Client: The target is a DUF3509 domain-containing protein from Pseudomonadaceae: MAEPLKFTDANTIIKGAFQPMLCAMTAQDQATFNVEVYAPNGTALLQRRIARVDLLDNSLLEAFICDSRARIERATHERLDWQVRYTRAS

The starting antibody Fv is: VH: QVELVQSGAEVKKPGESLKISCKGSGYTFTDHFLGWVRQAPGKGLEWMGEIRPEDGDAEYSPSFQGQVTISADKSISTAYLQWSSLKASDTAMYYCARIKRGGHYFDYWGQGTLVTVSS VL: DIALTQPASVSGSPGQSITISCTGTSSGDISFNYVSWYQQHPGKAPKLMIYEDSKRPSGVSNRFSGSKSGNTASLTISGLQAEDEADYYCSSLFTVILIYVFGGGTKLTVL

Consultant: Every structure and outcome I describe is a model's prediction, plausible but untested by experiment.

Client: Numbering each chain sequentially, the first design is light L93F, in CDR-L3. What happens?

Consultant: The starting antibody has no reliable placement, so the leucine's contacts are unknown. The mutation is computed to be favorable, and this design becomes the incumbent. The phenylalanine rests on target A75 and H77, where a helix gives way to a loop. Its broad ring probably covers that patch better.

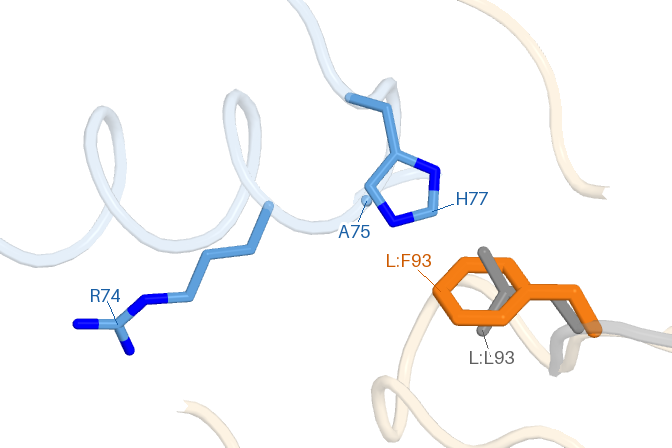
Light L93F beside target R74, A75 and H77, with the old side chain gray, the new one orange and the target's residues blue. The close-ups each come from a single predicted structure, whose polar contacts are dashed; the discussion ignores those that don't recur across predictions.

Client: What about heavy R101S, in CDR-H3?

Consultant: The arginine lies against target E78. Replacing it is computed to be neutral, so the incumbent stays. Serine only grazes target H77 and E78, while light Y34 gains a hydrogen bond to target T43. The arginine's charge seems to contribute little.

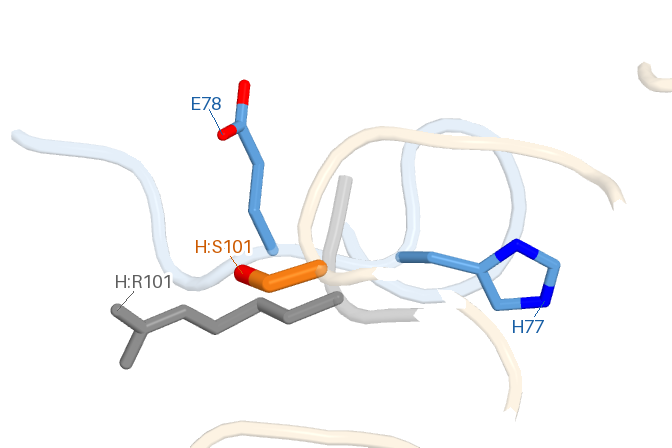
Heavy R101S with target H77 and E78.

Client: And heavy D55E/light T95K?

Consultant: Heavy D55, in CDR-H2, forms a salt bridge with target R79, and light T95, in CDR-L3, hydrogen-bonds to the backbone of target A44. The pair is computed to make little difference and is dropped. The glutamate has no lasting contact, and the lysine meets target A75. Heavy E54 also loses its bridge to R79, but heavy F33 and R52 gain packing around the target's helix, which may compensate.

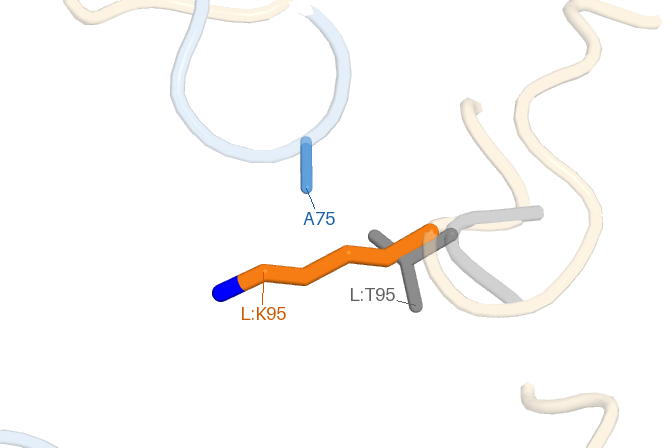
Light T95K near target A75, with the old binder laid onto the new pose.

Client: How does heavy R101H fare?

Consultant: This again replaces the arginine touching target E78, and is computed to be neutral, leaving the incumbent in place. Histidine keeps that contact. With three different side chains performing alike, the position looks permissive.

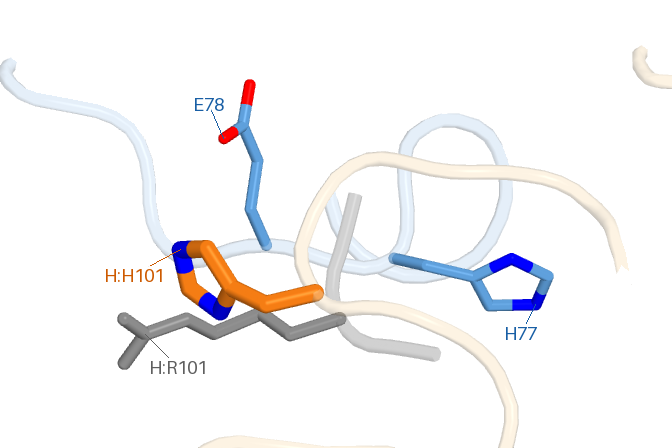
Heavy R101H with target H77 and E78.

Client: What does heavy R101S/light F32N do?

Consultant: The arginine touches target E78, while light F32, in CDR-L1, has no consistent partner. Together the mutations are computed to be favorable, and both enter the incumbent. Serine brushes target H77 and E78, asparagine brushes target T43, and light T95 now packs against T43 too. Since R101S alone changes little, the gain probably comes from F32N or from the combination.

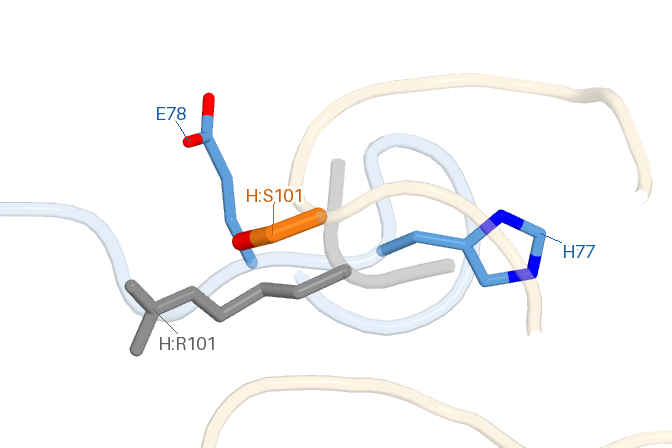
Heavy R101S, one mutation of the pair, with target H77 and E78.

Client: How about light T95F?

Consultant: The threonine sits against target T43 and bonds to the A44 backbone. Phenylalanine is computed to be strongly unfavorable, and the antibody can no longer be placed reliably. Lysine is tolerated here alongside heavy D55E, so the lost hydrogen bond may matter less than the difficulty of fitting a rigid ring.

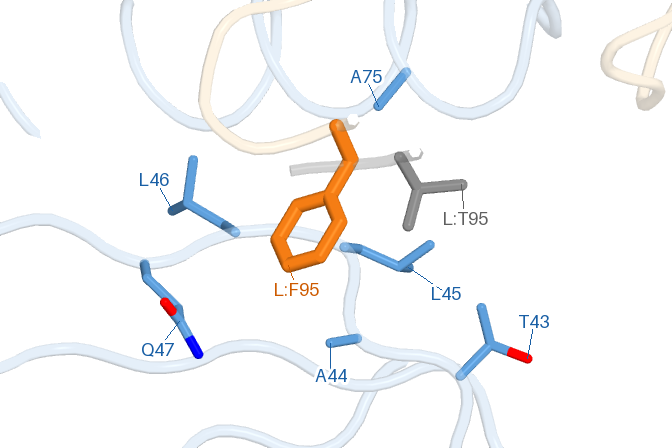
Light T95F with target T43, A44, L45, L46, Q47 and A75.

Client: What comes of heavy I99Y/light L98V?

Consultant: Heavy I99, in CDR-H3, contacts target H77, and light L98, in CDR-L3, lies across target R71, R74 and A75 on the helix. This design is computed to be highly unfavorable and yields no trustworthy complex. Tyrosine may crowd H77, or valine may fall short of the helix, but the effects cannot be separated.

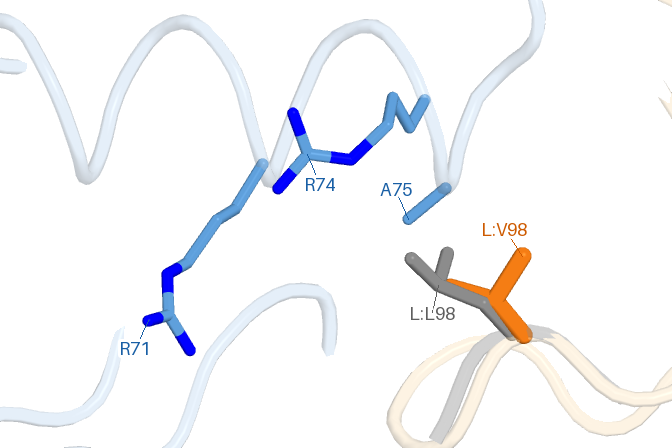
Light L98V with target R71, R74 and A75.

Client: And light L98I alone?

Consultant: Exchanging the leucine on target R71, R74 and A75 for its isomer is computed to be unfavorable. Isoleucine reaches the same residues, and heavy F33 gains contact with R74, but light T95 leaves target T43. Branching nearer the backbone may shift how the loop sits.

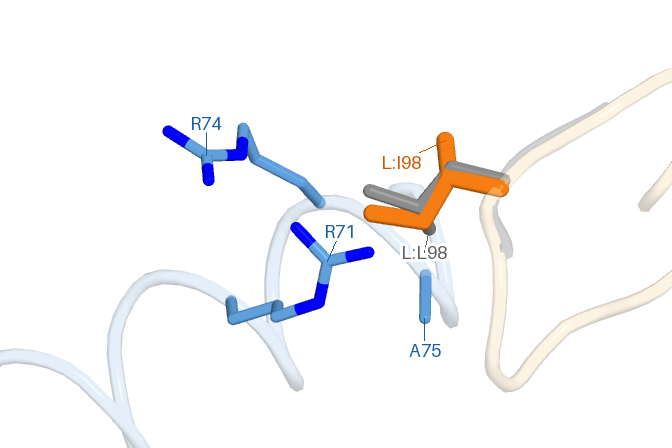
Light L98I with target R71, R74 and A75.

Client: What about light Y34S, in CDR-L1?

Consultant: The tyrosine hydrogen-bonds to target N41. The mutation is computed to be neutral and is not kept. Serine makes no steady contact, suggesting that this bond is dispensable.

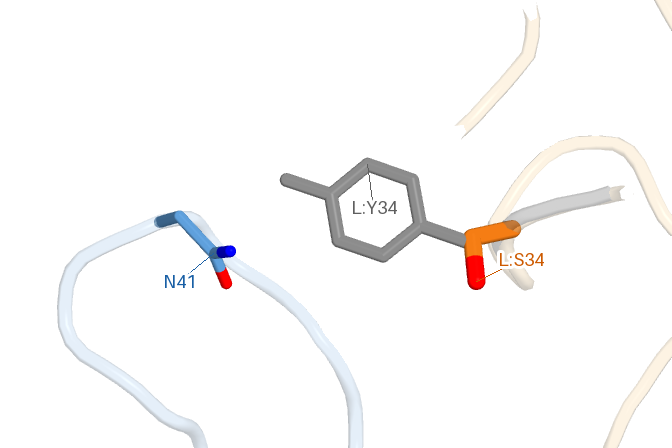
Light Y34S with target N41.

Client: How does heavy G102L turn out?

Consultant: This CDR-H3 glycine forms a backbone-to-backbone hydrogen bond with target H77. Leucine there is computed to be very unfavorable, with no dependable placement. Such a close approach probably needs glycine's small size or conformational freedom.

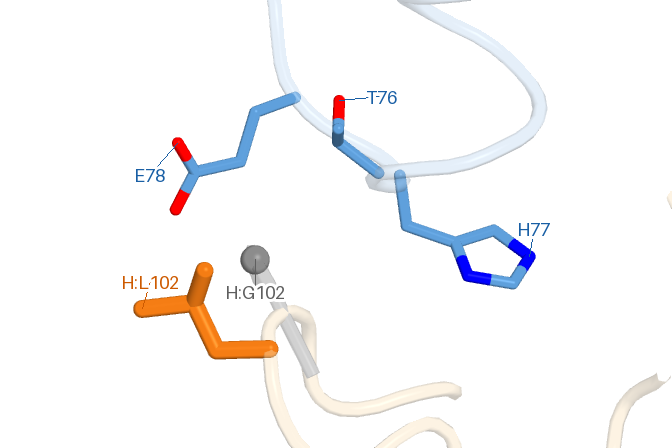
Heavy G102L with target T76, H77 and E78.

Client: And light N32L?

Consultant: The asparagine lightly touches target T43. Its replacement is computed to be unfavorable. Leucine finds no stable partner, and light T95 loses its packing on T43, although heavy R52 gains a salt bridge with target E73. Both leucine and phenylalanine appear to suit this spot less well than a small polar residue.

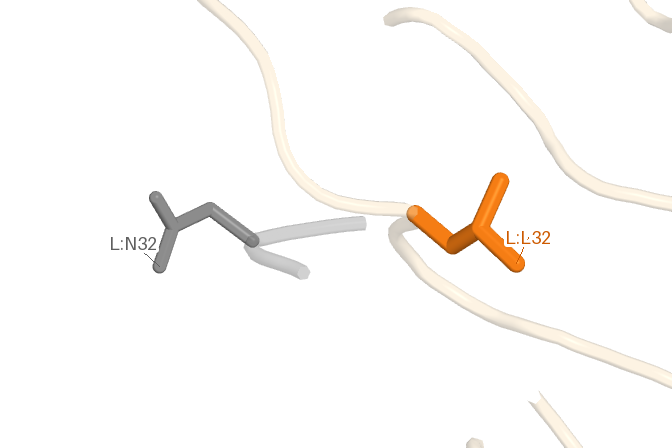
Light N32L, with the old binder laid onto the new pose and no target residue close enough to draw.

Client: What happens with light Y100W, in CDR-L3?

Consultant: The tyrosine rests against target H77. Tryptophan is computed to be strongly favorable and joins the incumbent. It touches the same histidine, so the contacts alone do not explain the gain. Its larger ring system may cover H77 more completely.

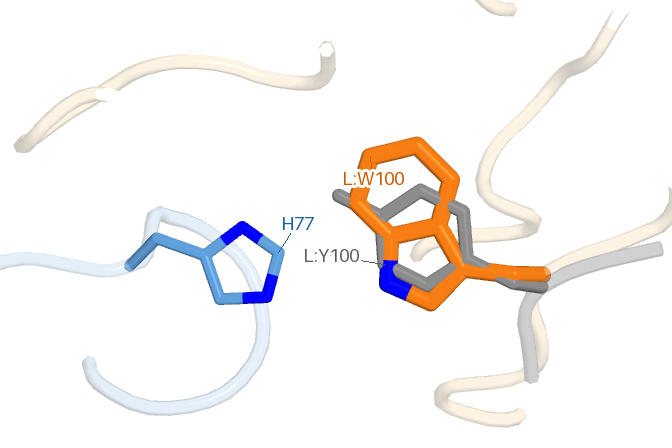
Light Y100W with target H77.

Client: What does light L98Y do to that incumbent?

Consultant: The leucine still spans target R71, R74 and A75. The change is computed to be markedly unfavorable. Tyrosine contacts R74 and A75 and bonds to the R74 backbone, but loses R71. Light T95 shifts, giving up its hydrogen bond to target A44, and light V96 loses its backbone bond to R71. The ring seems to displace its own loop.

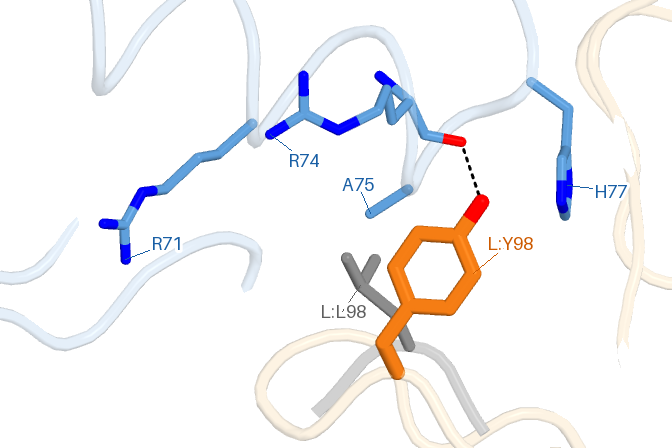
Light L98Y with target R71, R74, A75 and H77.

Client: And light L98N?

Consultant: Putting asparagine in place of that helix-facing leucine is computed to be strongly unfavorable. It only skims target R71, R74 and A75, and the light V96 bond to R71 disappears. A polar amide probably cannot supply leucine's hydrophobic packing.

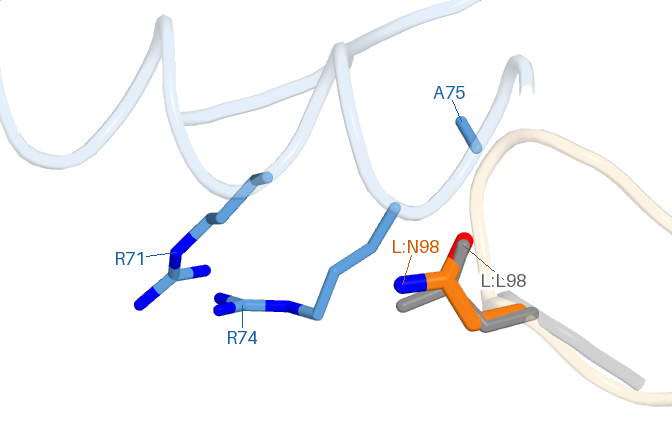
Light L98N with target R71, R74 and A75.

Client: How about heavy R52E/light F93L?

Consultant: Heavy R52, in CDR-H2, leans on target R79, near the like charges of both R74 and R79. Light F93 covers target A75 and H77. The combination is computed to be very unfavorable. Glutamate forms a salt bridge with R79, but heavy E54 loses its own, and leucine scarcely reaches A75 and H77. Losing the ring is a plausible cause, given the first design, though neither mutation is isolated here.

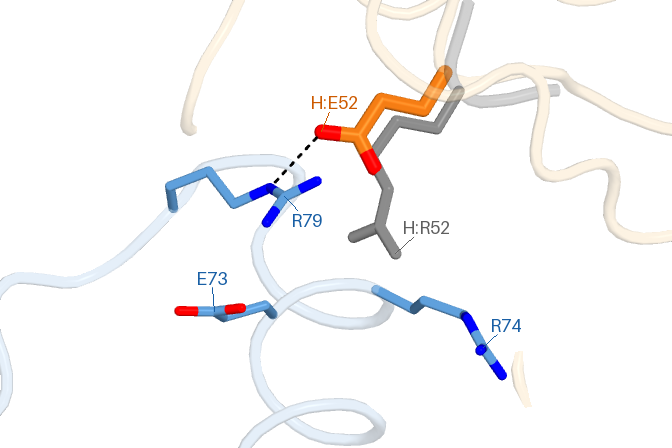
Heavy R52E with target E73, R74 and R79.

Client: What about light L98Y/W100Y?

Consultant: The leucine lies on target R71, R74 and A75, and the tryptophan on target H77. Changing both is computed to be highly unfavorable, leaving no credible arrangement of the complex. That fits the single mutations, where tyrosine is the poorer choice at each position.

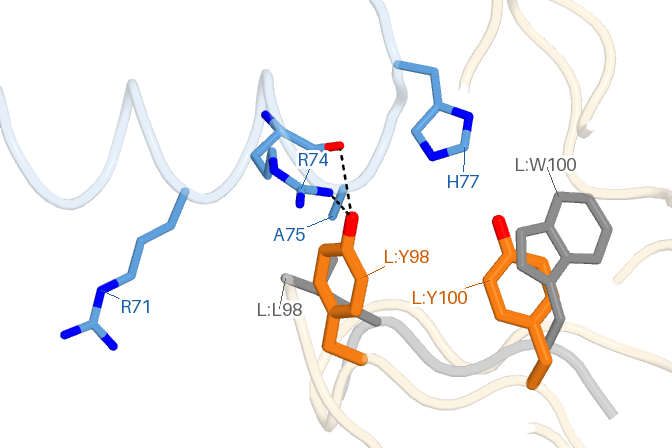
Light L98Y/W100Y with target R71, R74, A75 and H77.

Client: Which design is best overall?

Consultant: The incumbent carrying heavy R101S and light F32N/L93F/Y100W is computed to be far more favorable than the start, with a confidently predicted interface. Its sequence is: VH: QVELVQSGAEVKKPGESLKISCKGSGYTFTDHFLGWVRQAPGKGLEWMGEIRPEDGDAEYSPSFQGQVTISADKSISTAYLQWSSLKASDTAMYYCARIKSGGHYFDYWGQGTLVTVSS VL: DIALTQPASVSGSPGQSITISCTGTSSGDISNNYVSWYQQHPGKAPKLMIYEDSKRPSGVSNRFSGSKSGNTASLTISGLQAEDEADYYCSSFFTVILIWVFGGGTKLTVL

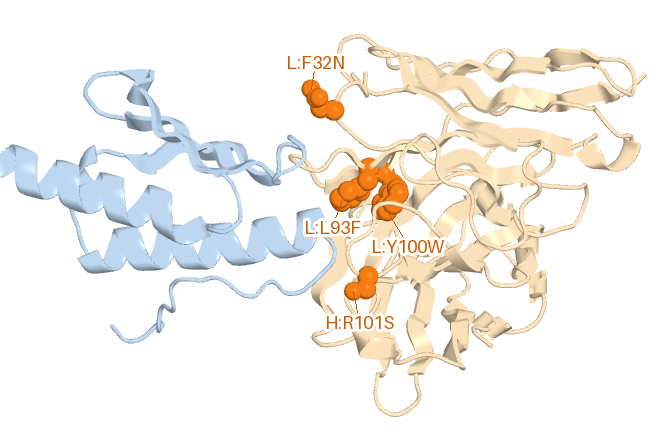
The whole final complex, with the target pale blue, the binder pale orange and side chains that differ from the start as orange spheres.

Client: What does this target want from a binder?

Consultant: The predictions favor enclosing target H77 and covering the neighboring helix. That means phenylalanine at light 93, tryptophan at light 100 and leucine at light 98. Heavy F33, E50 and I99 also surround H77, and glycine at heavy 102 meets its backbone.

Beside target T43 and A44, the predictions favor small polar residues, light N32 and T95. In CDR-H2, heavy E54 and D55 pair with target R79, and heavy D57 and E59 with target R74, although the R79 bridges appear replaceable. Heavy 101 and light 34 tolerate the changes tried.

The model argues against bulk at heavy 102, a phenyl ring at light 95, hydrophobic residues at light 32, and departures from leucine at light 98, even one as modest as isoleucine.